Mutations in a minibinder against UPF0235 protein A2401_02300

The target was the bacterial UPF0235 protein A2401_02300.

Target sequence (possibly a single domain of the protein): MRINVNAKPNAREEKVEKIDEQNYVVSVKEPPIKGKANEAIRNALAVYFKIGSSRVKIVSGYSSRNKIVEITQQQNC

Starting minibinder, 83 residues: SKKRIKFLRKLIKDLKREKKEAKRNIKRNKKKVKRLKKEKPSKENKDIIRFLESMIKLLKREIRKVDRKIDKYIKRIIRLKNA

Folding the sequences together gives this model.
Amino acid sequence: MRINVNAKPNAREEKVEKIDEQNYVVSVKEPPIKGKANEAIRNALAVYFKIGSSRVKIVSGYSSRNKIVEITQQQNC
Amino acid sequence: SKKRIKFLRKLIKDLKREKKEAKRNIKRNKKKVKRLKKEKPSKENKDIIRFLESMIKLLKREIRKVDRKIDKYIKRIIRLKNA
């Protein structure tokens, strides 16, 4: 499944906010430098969805606040 | 070869599914933007509208990338059939 992410790097707190089924705001403390914010975003979403971080992939918008992220969930049958 | 053509057709099918999902995402975001613009202006609503409009632009770019990949694979299939 794919979600739209508005990233807020350099935030005071790490937070994942669901706007609706497809749109999320993700705040991370890390700066938007050398992939630090992107890694923190992946980890925050992994915690939020209760999955391994390898199942969270930024598929577009690597250098942008607005990203498309793919979530692959293990809870299939 | 038939095996390579079958593989390319699978890739095209997967890309067409990705495009369809991106189009649905755009449609939902456009509907939400229209709804939010009818509500009383607020800073929160303006921020969400800005995010959704940026996402619509990003998704349209992704669809163009997908279309280029599909065209590339179709041309490769044609070359393999004509060899």
């Amino acid at each position: 499944m794919r979600i739209n992410v508005n990233a807020k790097p350099n935030a005071r707190e790490e937070k994942v906010e669901k706007i609706d089924e497809q749109n999320y705001v993700v705040s991370v403390k890390e700066p938007p430098i050398k992939g630090k914010a992107n890694e923190a975003i992946r980890n925050a979403l992994a915690v939020y969805f209760k999955i391994g971080s390898s199942r969270v992939k930024i598929v577009s918008g690597y250098s942008s606040r607005n990203k498309i992220v793919e979530i692959t969930q293990q809870q299939n049958c | 070869s038939k095996k390579r053509i079958k593989f390319l057709r699978k890739l095209i099918k997967d890309l067409k599914r990705e495009k369809k999902e991106a189009k649905r995402n755009i449609k939902r975001n456009k509907k939400k933007v229209k709804r939010l613009k009818k509500e009383k202006p607020s800073k929160e609503n303006k921020d969400i509208i800005r995010f959704l409009e940026s996402m619509i632009k990003l998704l349209k770019r992704e669809i163009r990338k997908v279309d280029r990949k599909i065209d590339k694979y179709i041309k490769r299939i044609i070359r393999l059939k004509n060899a």

Every gain, loss and neutral effect described here, like every structure, was a computational estimate rather than a measurement.

The first variant was D14K/R28K/L59N. On helix 1 of the starting binder, D14 had no lasting contact with the target and R28 hydrogen-bonded to target Q22. On helix 2, L59 lay against target I68. Together the mutations were predicted to stabilize the complex, and this became the working design. K14 stayed out of the interface, K28 rested against Q22, and N59 traded the I68 contact for a hydrogen bond to target N4. Binder E21 also engaged target R2, and the backbone of binder N25 bonded to Q22. The new polar contacts may have helped, but no single mutation could be credited.

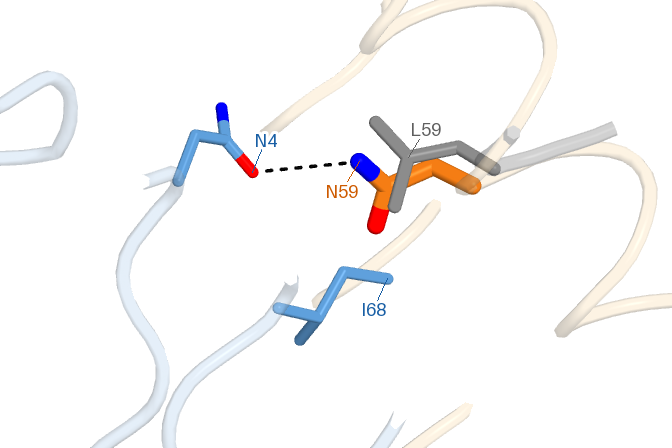
L59N beside target N4 and I68, with the old side chain in gray, the new one in orange and target residues in blue. In every panel, a dashed line is a polar contact in that particular model; a bond that most other predictions lack is treated as absent in the text.

In N25F/N29Q/L58M, the replaced N25 had hydrogen-bonded to target N4 and Q22, N29 had bonded to target Q22 and N23, and L58 had touched target S60, K67 and I68. The variant scored far below the working design. F25 spread over target R2, I3, N4 and Q22 without hydrogen bonds, Q29 bonded to N4 and Q22, and M58 exchanged K67 for target N66. Binder E18 lost its salt bridge to R2, and binder E21 let go of R2 as well. The bulky ring may have disrupted this polar patch, though its effect could not be separated from the other changes.

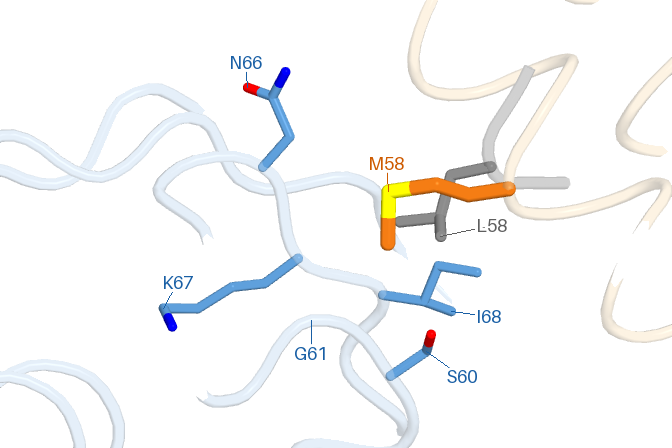
L58M with target S60, G61, N66, K67 and I68.

F51E replaced a helix 2 phenylalanine that lay across target N4, V5, N6, I19 and N23. By the model, this variant was far less likely to bind. It could not be placed reliably on the target, so no new contacts could be assigned. Glutamate probably removed a broad nonpolar surface while bringing a charge to a site where shedding water would be costly.

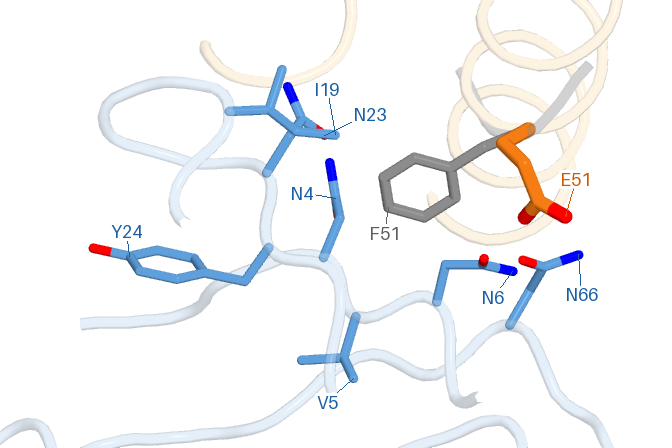
F51E, overlaid on the working design's pose, with target residues including N4, V5, N6, I19 and N23.

N25L changed only the binder asparagine that bonded to target N4 through its side chain and to target Q22 through its backbone. The mutation was predicted to destabilize the complex. L25 still touched Q22 but made neither bond, while binder N29 lost its bond to Q22 and binder L58 left target S60. Leucine is close to asparagine in size, which suggested that the amide's hydrogen bonding was what mattered here.

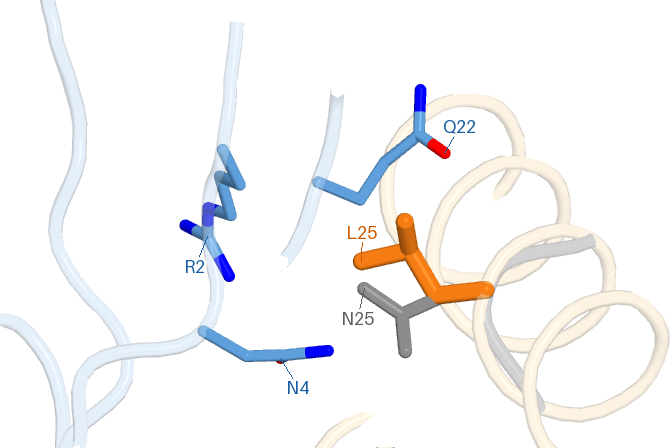
N25L with target R2, N4 and Q22.

E53K reversed the charge of a helix 2 residue that had no persistent target contact. It scored about level with the working design and was not carried forward. The lysine found no partner on the target either, so the charge at this position seemed to matter little.

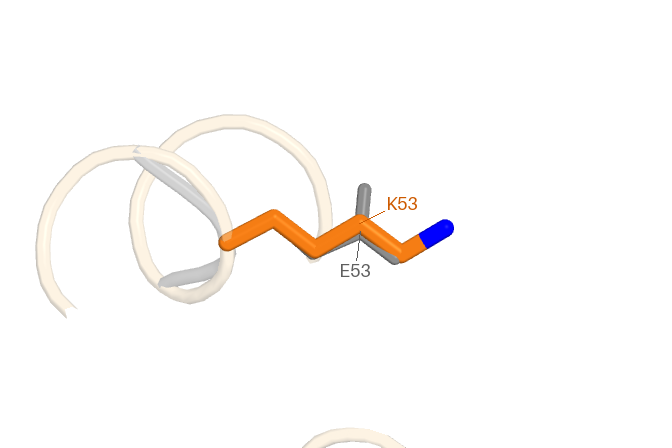
E53K, with no target residue near enough to be drawn.

N25Y/F51S/N59L altered both binder asparagines that hydrogen-bonded to target N4, along with the ring that covered target N4, V5, N6, I19 and N23. The combination was predicted to destabilize the complex severely. The model gave no trustworthy arrangement of the two chains. Serine could supply little of the ring's surface and leucine none of the amide's bonding, but the share of each mutation remained unknown.

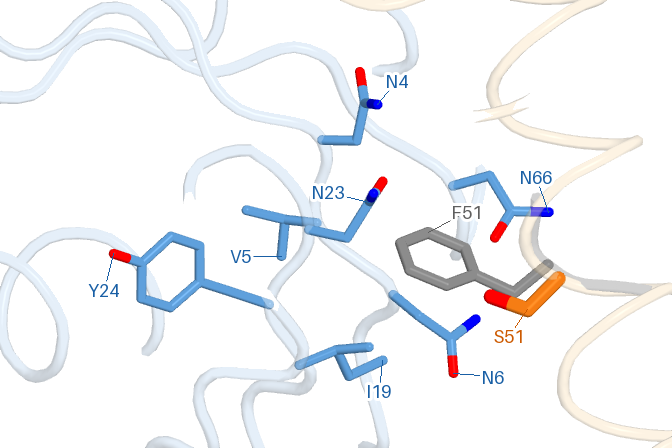
F51S, superimposed on the working design's pose, near target N4, V5, N6, I19 and N23.

F51M/L52M/E62N lay entirely on helix 2. F51 had covered the target patch around V5 and I19, L52 had touched target N23, and E62 had hydrogen-bonded to target S60 while lying against S60 and I68. This variant scored far below the working design. M51 kept target N6, I19 and N23 but lost N4 and V5, M52 still touched N23, and N62 retained only I68. Binder M55 picked up V5 and N6, and binder L58 lost S60. Reduced coverage at position 51 and the missing S60 bond were both plausible causes.

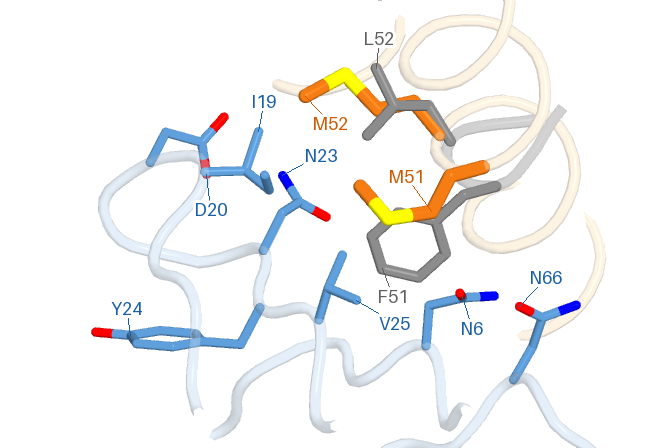
F51M and L52M with target residues including N6, I19, D20 and N23.

E21G/L58E/E62D involved both helices. E21 had hydrogen-bonded to the backbone of target R2, L58 had leaned on target S60, K67 and I68, and E62 had bonded to S60. The model rated the variant much less likely to bind. Its position on the target was too uncertain for contacts to explain the result. On general grounds, glycine could have weakened helix 1, glutamate put a charge next to nonpolar I68, and aspartate may have been too short to reach S60.

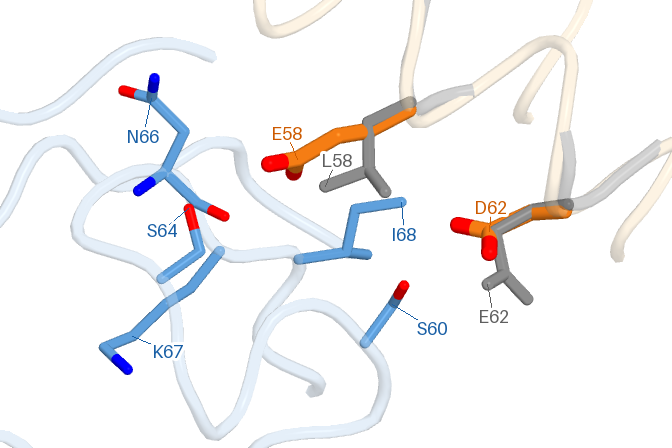
L58E and E62D, overlaid on the working design's pose, with target S60, S64, N66, K67 and I68.

F51Y added a hydroxyl to the binder ring that sat on target N4, V5, N6, I19 and N23. This was predicted to destabilize the complex greatly. No dependable bound structure emerged. Since tyrosine kept the ring, aromatic character alone was evidently insufficient, and the site may have had neither room nor a hydrogen-bond partner for the hydroxyl.

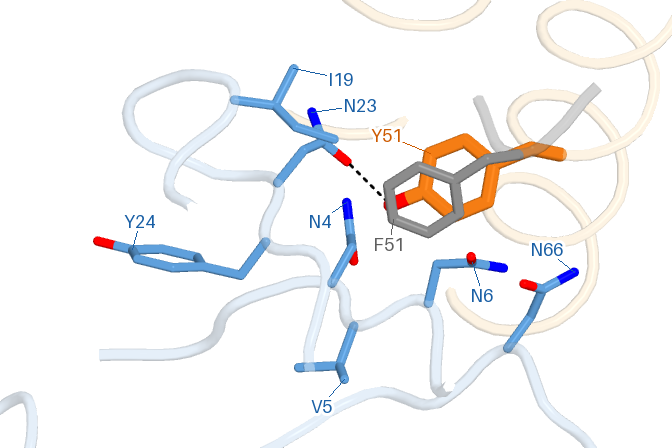
F51Y among target residues including N4, V5, N6, I19 and N23.

M55L replaced the methionine one helical turn from binder F51, which had contacted target N4, N66 and K67. The variant fell far below the working design in the scoring, and the model did not settle on a binding geometry. Both side chains are nonpolar, so shape was the likelier cause: slender, flexible methionine may have fitted between these target residues where branched leucine could not.

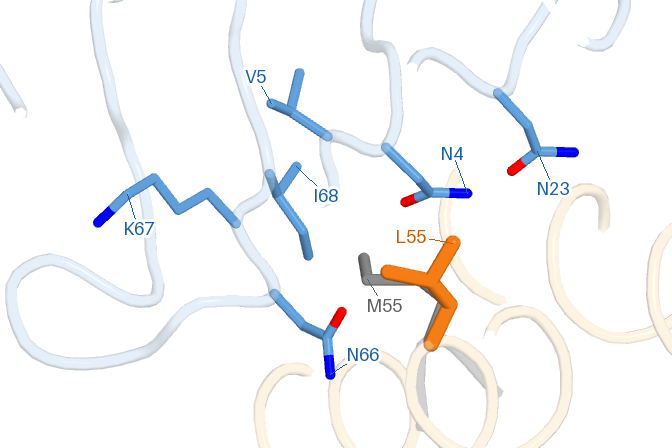
M55L with target N4, V5, N23, N66, K67 and I68.

L58N put an amide in place of the helix 2 leucine that touched target S60, K67 and I68. Binding became far less likely, by the model. N58 formed a hydrogen bond to the backbone of target N66 but kept none of the leucine's contacts. The new bond apparently did not make up for the nonpolar contact lost with I68 and K67.

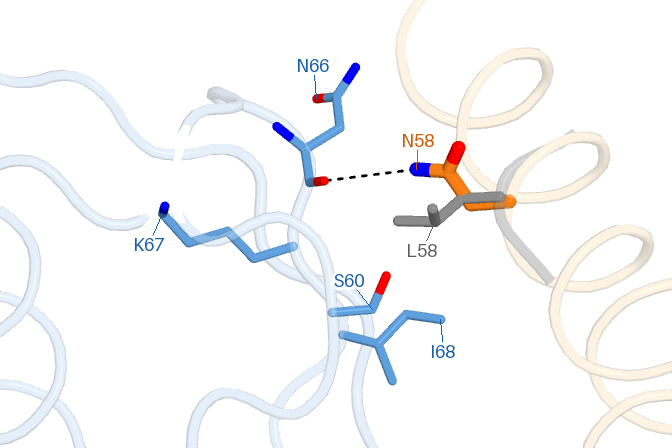
L58N with target S60, N66, K67 and I68.

In E21V/K32I/F51Q, the old E21 had bonded to the backbone of target R2, K32 had formed a salt bridge with target D20, and F51 had rested on the target patch around V5 and I19. The mutations were predicted to destabilize the complex strongly. The binder's placement was unreliable, leaving no new contacts to interpret. Valine and isoleucine could not reproduce the polar interactions, and glutamine lacked the ring, so any of the three might have contributed.

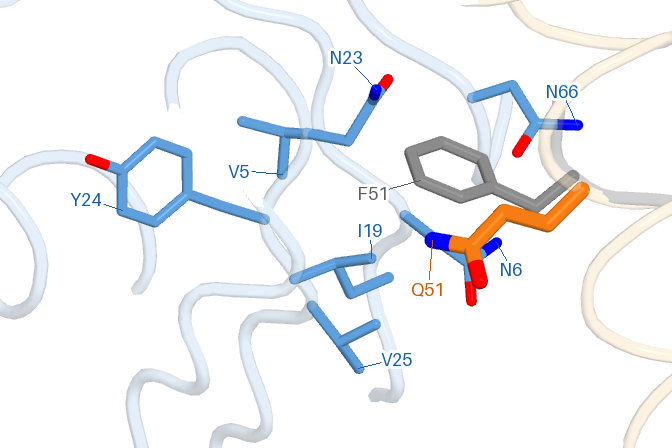
F51Q, superimposed on the working design's pose, near target V5, N6, I19 and N23.

F51M was then made alone, again replacing the ring that spanned target N4, V5, N6, I19 and N23. It scored far below the working design. M51 reached only N6 and I19. Binder M55 gained V5 and N6, and binder L58 exchanged target S60 for N66. A flexible nonpolar chain seemed unable to stand in for the flat ring, and this mutation could by itself have accounted for the earlier result with F51M/L52M/E62N.

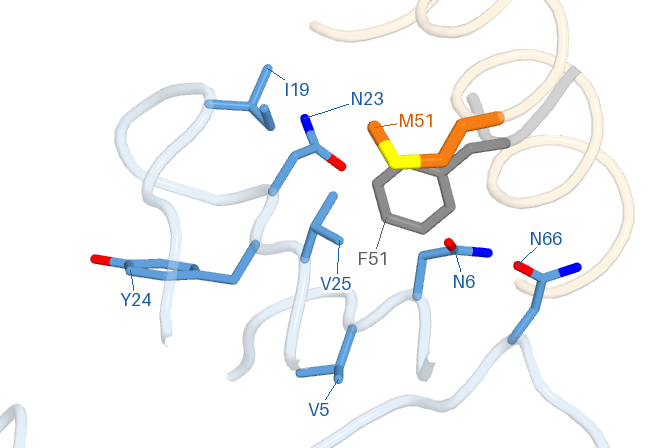
F51M with target residues including V5, N6, I19 and N23.

N59Q lengthened by one methylene the helix 2 amide that hydrogen-bonded to target N4. By the model, the variant was more likely to bind, and it became the working design. Q59 kept the N4 bond and also lay against target I68, as the original leucine had. Binder N25 gained a further hydrogen bond to target Q22, while binder L58 lost target S60. Glutamine probably suited the site because it combined the polar tip of asparagine with some of the nonpolar contact of leucine.

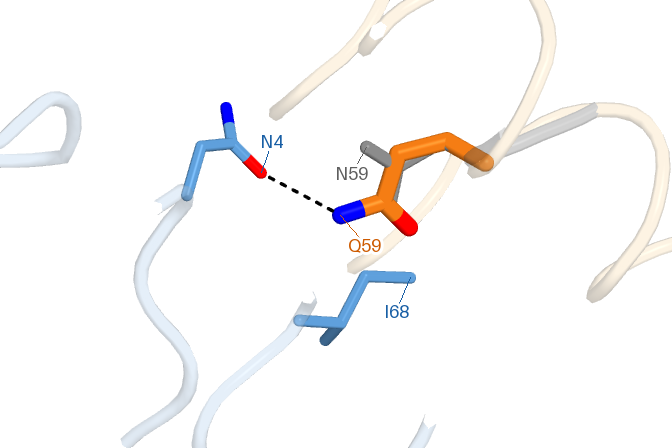
N59Q with target N4 and I68.

E62Y exchanged the binder glutamate that hydrogen-bonded to target S60 and touched S60 and I68. The change was predicted to destabilize the complex by a wide margin. Y62 kept I68 but left S60, instead bonding to target R2 and lying against R2 and target V59. The loss of the S60 bond, or of a negative charge near R2, may have outweighed these new contacts.

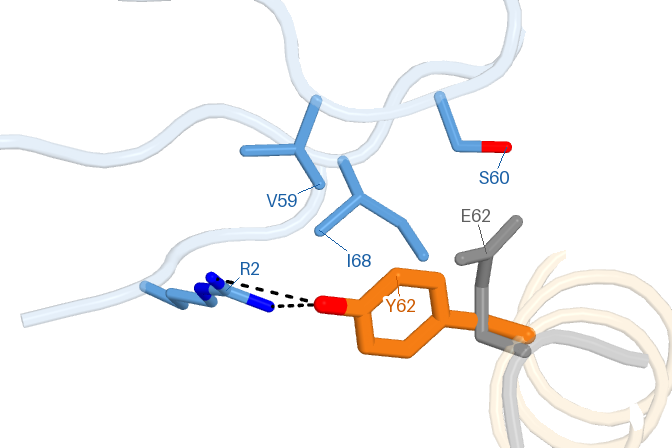
E62Y with target R2, V59, S60 and I68.

I12V shortened a helix 1 side chain that lay outside the interface. The variant was about as likely to bind as the working design, by the model, and was not kept. V12 made no regular target contact either, consistent with a small change away from the binding surface.

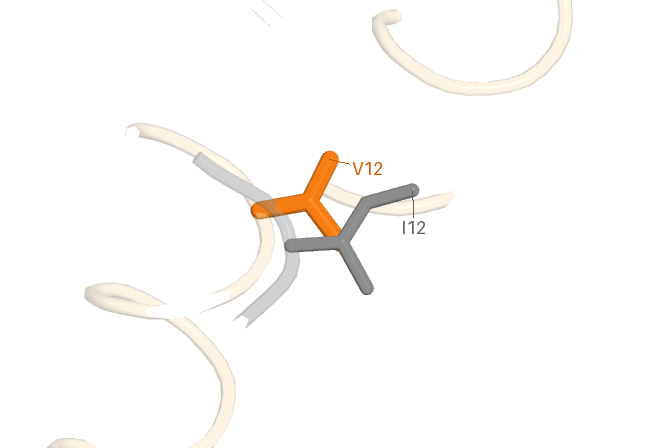
I12V, with no target residue close enough to show.

N25V replaced the binder asparagine that by then bonded to target N4 and Q22 through its side chain, and to Q22 through its backbone. It scored far below the working design. V25 touched Q22 without any hydrogen bond. Binder K28 and N29 lost their interactions with Q22, and binder E21 lost its bond to the backbone of target R2. As with leucine, removing the amide appeared to loosen the surrounding polar network, and valine's poorer fit to helices may have added to the cost.

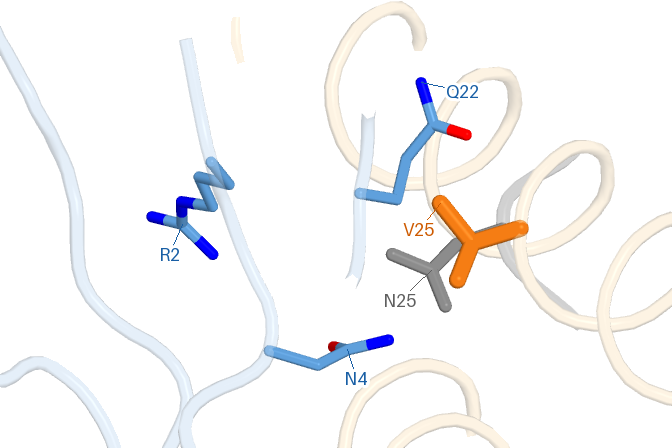
N25V with target R2, N4 and Q22.

S54A removed the hydroxyl from a helix 2 serine that only grazed target N66. The predicted stability of the complex was essentially unchanged, and the working design was retained. A54 sat against N66, while binder E21 lost its bond to the backbone of target R2. Either these changes offset each other or neither carried much weight.

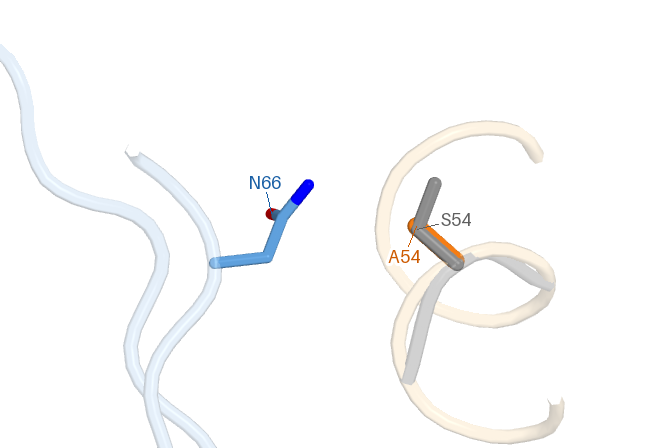
S54A with target N66.

The best design overall was D14K/R28K/L59Q relative to the start, with position 59 having passed through asparagine. It scored above the starting design, and its interface was predicted with confidence.

Final sequence: SKKRIKFLRKLIKKLKREKKEAKRNIKKNKKKVKRLKKEKPSKENKDIIRFLESMIKLQKREIRKVDRKIDKYIKRIIRLKNA

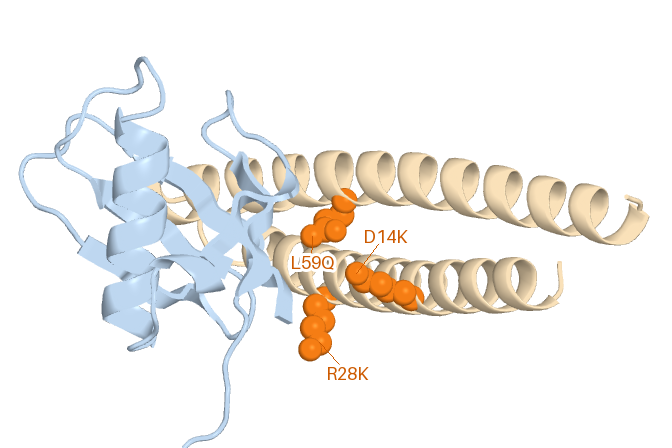
The whole final complex, with the target in pale blue, the binder in pale orange and side chains that differ from the start as orange spheres.

The predictions favored a binder whose helix 2 offered closely fitted nonpolar side chains to the target's strands: F51 over target N4, V5, N6, I19 and N23, M55 against target N4, N66 and K67, and L58 against target K67 and I68. Every single mutation tried at these positions carried a large predicted cost, including the conservative F51Y, F51M and M55L. Further along that helix, the model preferred glutamine at 59, which reached both target N4 and I68, and glutamate at 62, which bonded to target S60.

On helix 1, the predictions favored polar side chains, most clearly N25 with its hydrogen bonds to target N4 and Q22. Around it, binder E18 and E21 met target R2, binder K28 and N29 met target Q22, and binder K32 paired with target D20, although none of these was tested alone. Mutations at binder positions 12, 53 and 54 made little predicted difference. The changes to avoid, by the model, were nonpolar replacements for N25, polar replacements for F51 or L58, altered shapes at 51 or 55, and tyrosine in place of E62.